The target was an RNA-binding S4 domain-containing protein from a candidate division TA06 bacterium, possibly a single domain of the full protein. Its binding site spanned one face of a helix, several strands and the neighboring loops, and the binder was a 122-residue nanobody (VHH).

Target sequence: MRLDLFLKTSRLIRKRTFAKKVCDAGLVKVDGQNARPAKEIREGQTISIQTPTRLLEVKVVRIPKGNVSKNDAVSLYQIIKDEYQE

Starting nanobody sequence: QVQLQESGGGLVQAGGSLRLSCAAAGRDFDFFFVGWFRQAPGKEREFVGTMSEFFVFNYYADSVKGRFIISRDNAKNTVYLQMNSLKPEDTAVYYCAAGGLMKKKKGFKRYWGQGTQVTVSS

Predicted structure:
């Protein structure tokens, strides 16, 4: 599954277009490396999103086959870090 | 260039509520990251909470979780901080800050408002 689609499907990010924007801005890493929106995501990989005020790191737990419900979306990842960052 | 202005501060009794506003003027509203901060007399400025246009979930400091809510009205280029169940220790000057997403150039620029005083009396 593409990184941008996973970020939207997991409901970490509201829209796929927003996921593309943050990837293109260099704010997203997969296993410590900057990642393009088209990067294929696999179970066990770590996704980090670093913004002016926040570091969010998640481990990919499951790759869905399609859209998932709001309640099931949280099962796709495990939060490793979610903290304020200057 | 972006100019930020906070408003809605004032005096309120403990247990009360207040809504702060942070208005962005000038250019396109490209703010993907907005933060609220506060500074009490004699203390360092501390983080209160953050919202972005793209993250589904906001993030809050532990001291305000469940009491403060950040929201946004894109039509008005305005971000709000709803403060509920206010305590005297919430007394501070409250600042909004916004970070712009720099397309094609990695990094961001942070802009600050001038602050609005919130005083919570017992």

Residues are numbered sequentially along each chain, not by an antibody scheme. Nothing was tested at the bench, and all structures and effects on binding were a model's predictions.

In the starting design, the nanobody's CDR2 ran along the target's R11 to R14 loop and reached toward its F18, V22 and I49. CDR1 and CDR3 met the target around K21, T51 and P52, while framework residues F37 and F47 rested on target Y84. Each candidate was made from the template, meaning the best design so far.

Candidate 1 changed F to N at position 54 in CDR2. The phenylalanine had lain against target I13, F18 and V22, with a main-chain hydrogen bond to target R14. This candidate came out far behind the starting design in the prediction. The model could not place it reliably, so no new contacts could be read. Losing a large nonpolar side chain, with nothing nearby to compensate, was the likely cause.

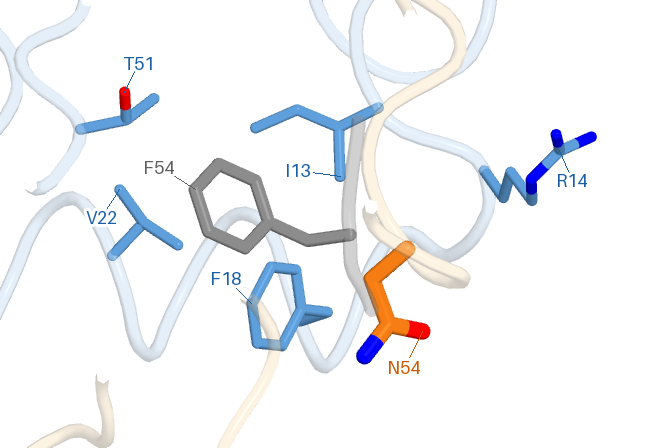
F to N at binder position 54 near target I13, R14, F18 and V22, with the old side chain gray, the new one orange and target residues blue. In every panel, a dashed line is a polar contact in that particular model; only those that persist from model to model count as bonds in the text.

Candidate 2 changed F to W at position 33 in CDR1, where the old ring had touched target T51 and P52. The substitution was predicted to improve binding, and this design became the template. W33 lay against target P52 and T53. The broader indole probably covered this loop more fully, and proline rings are good partners for aromatic faces.

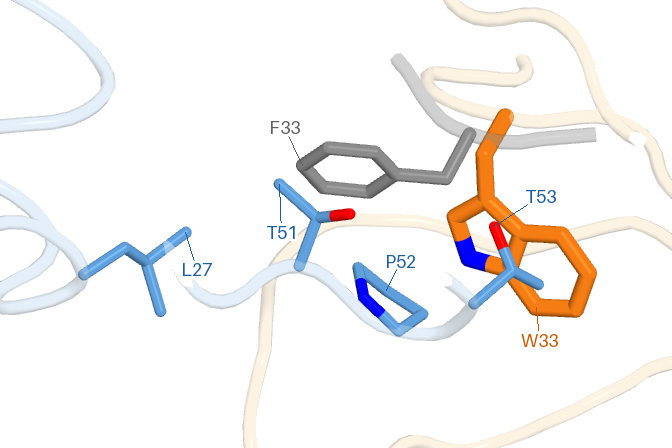
F to W at binder position 33, with target L27, T51, P52 and T53.

Candidate 3 combined F to N at position 54 with F to I at position 55, both in CDR2. In the template, binder F54 had touched target F18, V22 and T51, and F55 had sat among target I49, T51, R54 and L56. Predicted affinity was much lower. The nanobody shifted on the target, with N54 hydrogen bonding to target R14 and touching F18, while I55 only grazed the old site. The shorter, branched isoleucine may have filled that site poorly, but the two effects could not be separated.

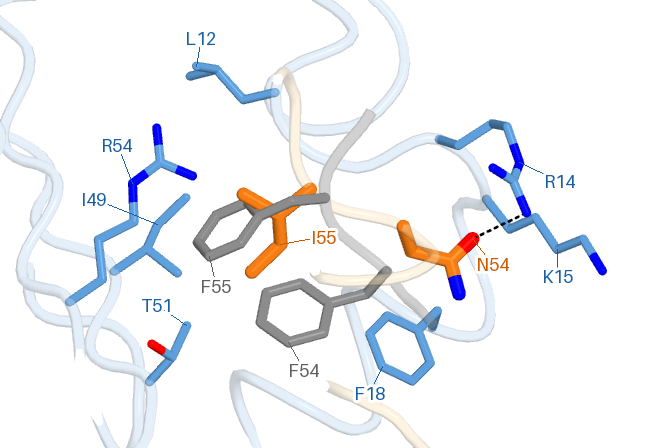
F to N at binder position 54 and F to I at position 55, with target R14, F18, I49, T51 and R54.

Candidate 4 carried N to D at position 58 in CDR2 and L to D at position 101 in CDR3. The asparagine had only brushed target R54, whereas the leucine had rested on target K21 and L27. The pair was predicted to bind worse than the template. D58 remained marginal, and D101 found no lasting partner. Neither formed a salt bridge despite the basic residues nearby, so the leucine's nonpolar contact may have been given up for nothing, though neither substitution was tried alone.

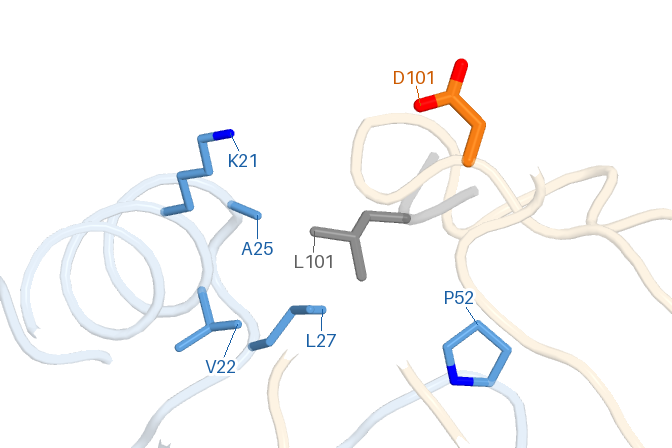
L to D at binder position 101, with target K21, A25 and L27.

Candidate 5 paired F to N at position 54 with R to T at position 110 in CDR3. Binder F54 had contacted target F18, V22 and T51. R110 had made hydrogen bonds to the target's P52 backbone and Y84, plus a salt bridge to its E86. The result was far inferior by the score, and no dependable binding arrangement emerged. Since the substitution at 54 had done the same by itself in the starting design, the cost of losing the arginine was unclear.

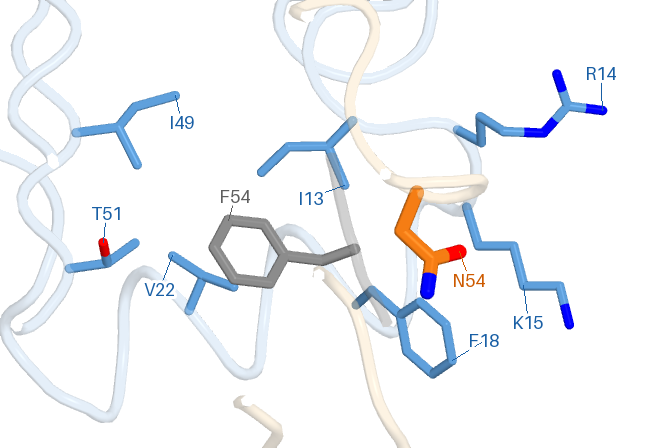
F to N at binder position 54, with target R14, F18, V22 and T51.

Candidate 6 changed F to G at position 57 in CDR2, a residue whose backbone had hydrogen bonded to target R54. It came out behind in the prediction. G57 kept that bond, so the contacts did not explain the loss. One possibility was that glycine made this stretch of the binder too flexible.

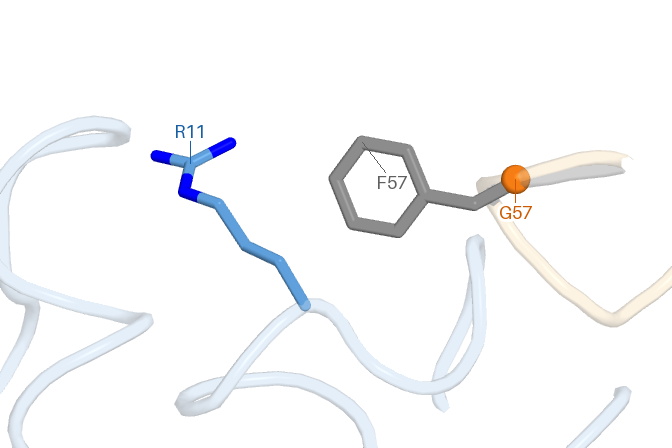
F to G at binder position 57, with target R11.

Candidate 7 changed only F to N at position 54, this time with W33 present. The ring had lain on target F18, V22 and T51, and its backbone had paired with target R14. The substitution was predicted to impair binding severely, and again the model found no convincing placement. W33 evidently could not make up for the missing ring.

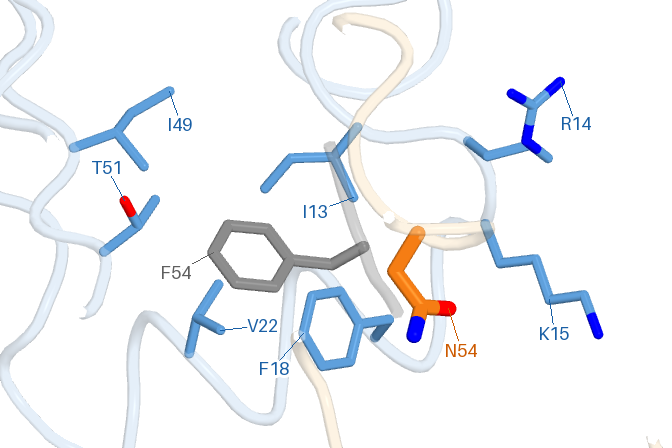
F to N at binder position 54, with target I13, R14, K15, F18 and V22.

Candidate 8 changed V to D at position 56 in CDR2. The valine had nestled along target R11, L12, I13 and R14, sharing a main-chain hydrogen bond with L12. Predicted affinity fell far below the template's. D56 touched only target R14 and lost the hydrogen bond, while binder F57 picked up contact with target R54. Despite the flanking arginines, this spot seemed to suit a nonpolar group, perhaps because a carboxylate is costly to strip of water.

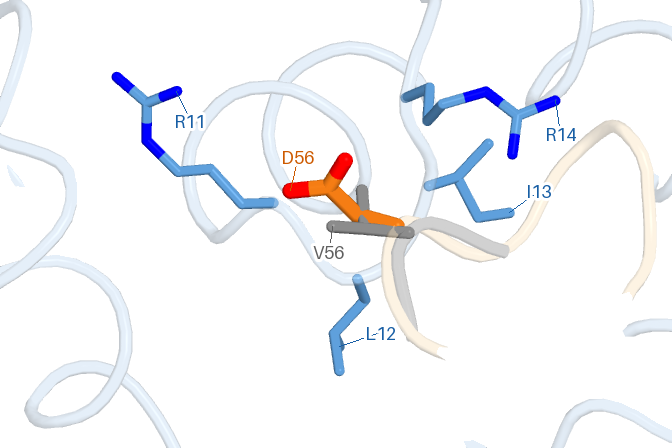
V to D at binder position 56, with target R11, L12, I13 and R14.

Candidate 9 combined S to V at position 52 with F to N at position 54, both in CDR2. The serine had scarcely reached target R14, and the phenylalanine had touched target F18, V22 and T51. This design was predicted to bind better, and both substitutions joined W33 in the template. V52 pressed against target T51. N54 kept the main-chain bond to target R14, added a hydrogen bond to the backbone of target K15, and touched K15 and F18.

Nearby, binder F32 gained target L27 and T51, F55 traded target R54 and L56 for I13, and E53 lost its backbone bond to target R14. Because N54 alone had fared so badly in the same template, its effect depended on V52. The valine may have supplied nonpolar contact that held the loop where asparagine could hydrogen bond. V52 was never tried without N54.

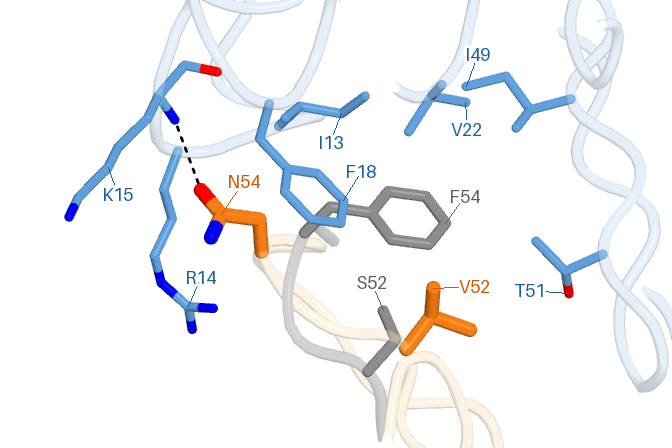
S to V at binder position 52 and F to N at position 54, with target R14, K15, F18 and T51.

Candidate 10 carried W to D at position 33 and V to G at position 52. The tryptophan had covered target P52 and T53, and the valine had met target T51. The candidate came out far behind the new template in the prediction. D33 hydrogen bonded to target T53, G52 had no stable contact, and N54 lost its bond to target K15. A new salt bridge from binder D30 to target K21 apparently could not offset the removal of two nonpolar side chains from one patch.

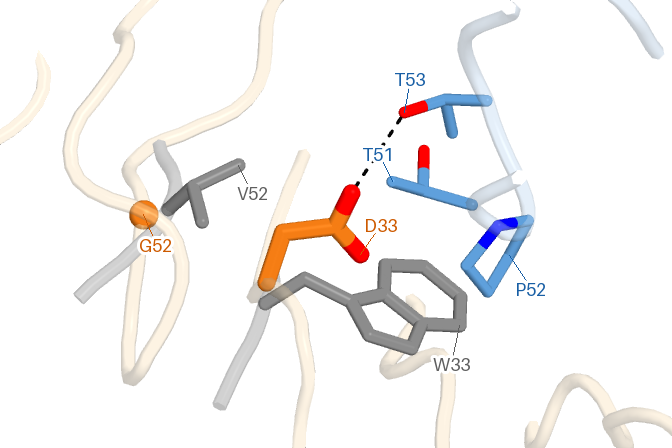
W to D at binder position 33 and V to G at position 52, with the old binder laid onto the new pose beside target T51, P52 and T53.

Candidate 11 changed N to Y at position 54 and R to S at position 110. The asparagine had bonded to the target backbone at R14 and K15 and touched F18, and the arginine had bonded to the backbone of target P52. Together they were predicted to impair binding greatly. Y54 kept the R14 bond and reached target F18, K21 and V22, while S110 made no persistent contact. Binder E53 gained a salt bridge to target R14. The lost hydrogen bonds to target K15 and P52 might each have mattered, so this did not count against an aromatic residue at 54 as such.

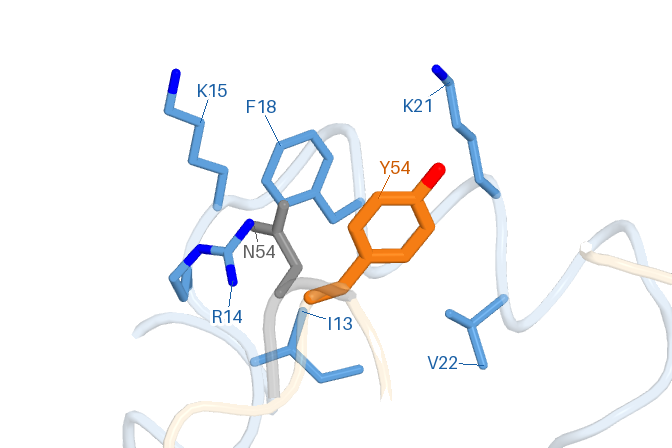
N to Y at binder position 54, with target R14, K15, F18, K21 and V22.

Candidate 12 changed V to G at position 52 alone, removing the side chain that had touched target T51. It was much inferior to the template by the score. G52 held no contact, binder N54 came away from target K15, and binder T50 lost its hydrogen bond to target T53. This supported the idea that valine steadied its CDR2 neighbors, and showed that G52 could by itself cause a large loss like that of candidate 10.

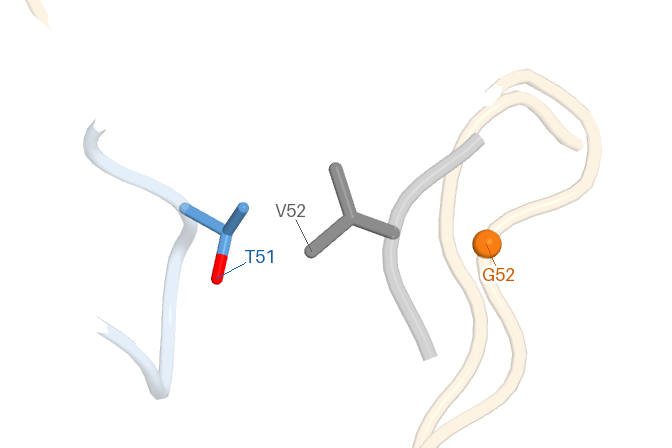
V to G at binder position 52, with target T51.

Candidate 13 joined F to I at position 55 with V to I at position 56. Binder F55 had sat against target I13, I49 and T51, and V56 had touched target R11 and bonded to the L12 backbone. The design was predicted to bind far worse. I56 kept the valine's contacts and also leaned on target L12, but I55 only skimmed its surroundings. As in candidate 3, this suggested that isoleucine lacked the ring's reach, although the substitution at 55 was never isolated.

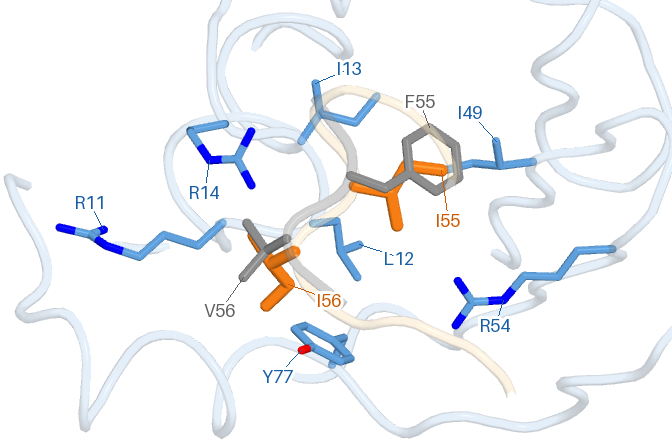
F to I at binder position 55 and V to I at position 56, with target R11, L12, I13, R14 and I49.

Candidate 14 made the substitution V to D at position 56 in the template carrying V52 and N54. Here the valine had lain on target R11 and paired with the backbone of target L12. Predicted affinity was far lower. D56 retained both interactions, so lost contacts did not account for the result. The cost of partly burying a charge would fit both aspartate candidates.

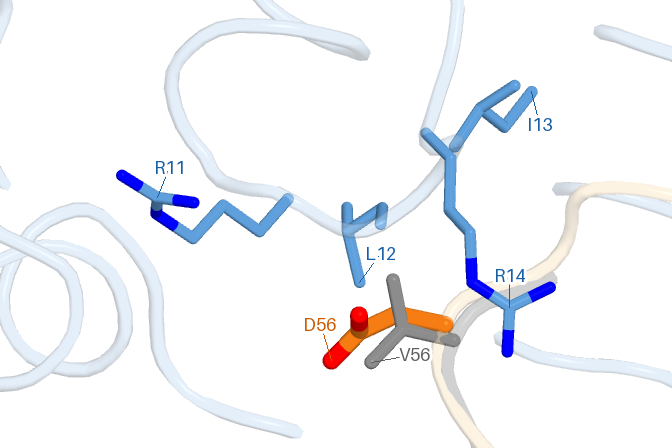
V to D at binder position 56, beside target R11 through R14.

Candidate 15 changed K to T at position 105 in CDR3, where the lysine had made no consistent contact with the target. It came out ahead in the prediction, and T105 was kept in the template. The threonine made no steady contact either, but neighboring K104 now formed a main-chain hydrogen bond with target A25 and settled on target G26 and L27. The benefit was probably indirect, through a change in loop shape or less positive charge facing a basic target.

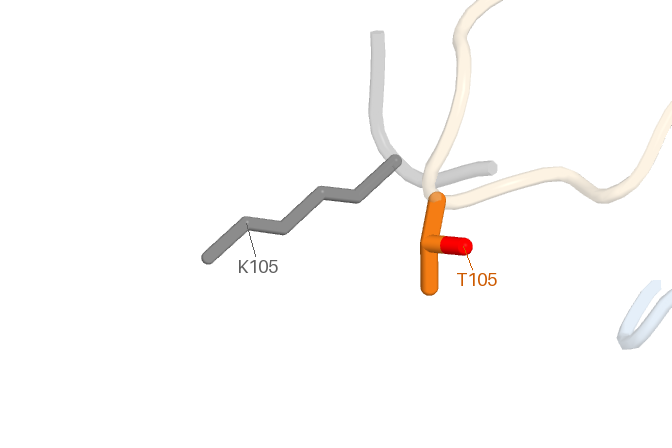
K to T at binder position 105, with no target residue close enough to be drawn.

Candidate 16 changed E to W at position 53 in CDR2, where the glutamate had rested against target F18. The substitution was predicted to impair binding. W53 found no stable partner. Binder L101 gained target L27, but F32 lost it, T50 lost target R54, and K104 lost its bond to target A25. The bulky indole may have disturbed the nanobody's seating instead of stacking on target F18.

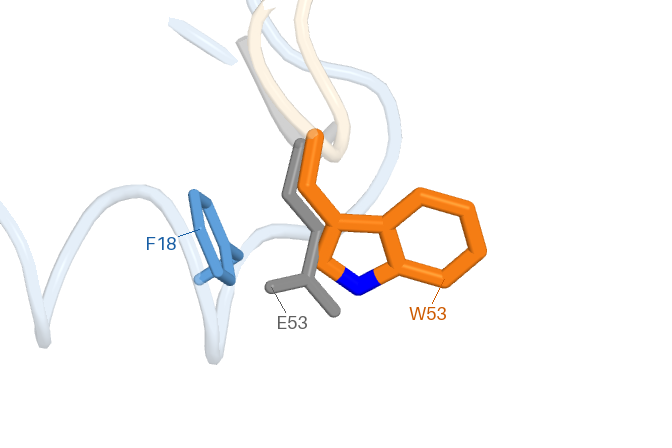
E to W at binder position 53, with target F18.

The best design overall was candidate 15, which carried F to W at position 33, S to V at position 52, F to N at position 54 and K to T at position 105. It was predicted to bind far better than the starting nanobody, and its interface was modelled with confidence.

Final sequence: QVQLQESGGGLVQAGGSLRLSCAAAGRDFDFFWVGWFRQAPGKEREFVGTMVENFVFNYYADSVKGRFIISRDNAKNTVYLQMNSLKPEDTAVYYCAAGGLMKKTKGFKRYWGQGTQVTVSS

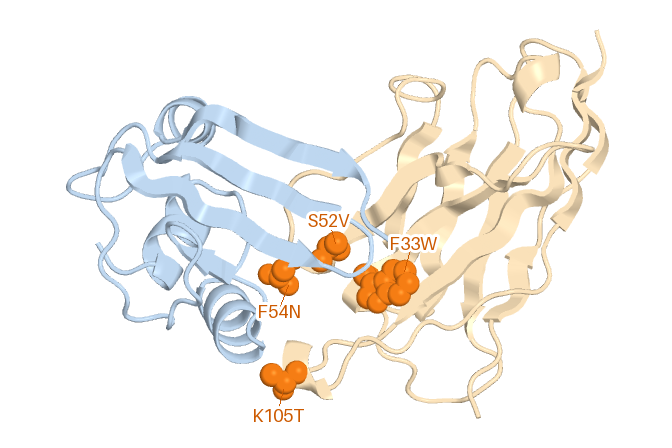
The whole final complex, with the target pale blue, the binder pale orange and the side chains that differ from the start as orange spheres.

Against this target, the predictions favored a CDR2 that hydrogen bonded to the target backbone at L12, R14 and K15 and backed those bonds with nonpolar side chains. That meant valine at binder position 52 against target T51, probably an aromatic ring at 55 against target I13 and I49, and a compact nonpolar residue at 56. Asparagine at 54 was favored only alongside V52, and with serine at 52 phenylalanine was strongly preferred.

Elsewhere, the predictions favored tryptophan at 33 over target P52, and threonine rather than lysine at 105, with binder K104 lying along target A25 to L27. Binder F37, F47 and Y59 surrounded target Y84, and F32 and F108 covered target L27 and T51, though none of these was varied. Binder L101 and R110 appeared worth keeping, on evidence from paired substitutions only. The predictions disfavored glycine at 52 or 57, tryptophan at 53, and aspartate in place of nonpolar contact residues, most clearly at 56, however basic the nearby target surface looked.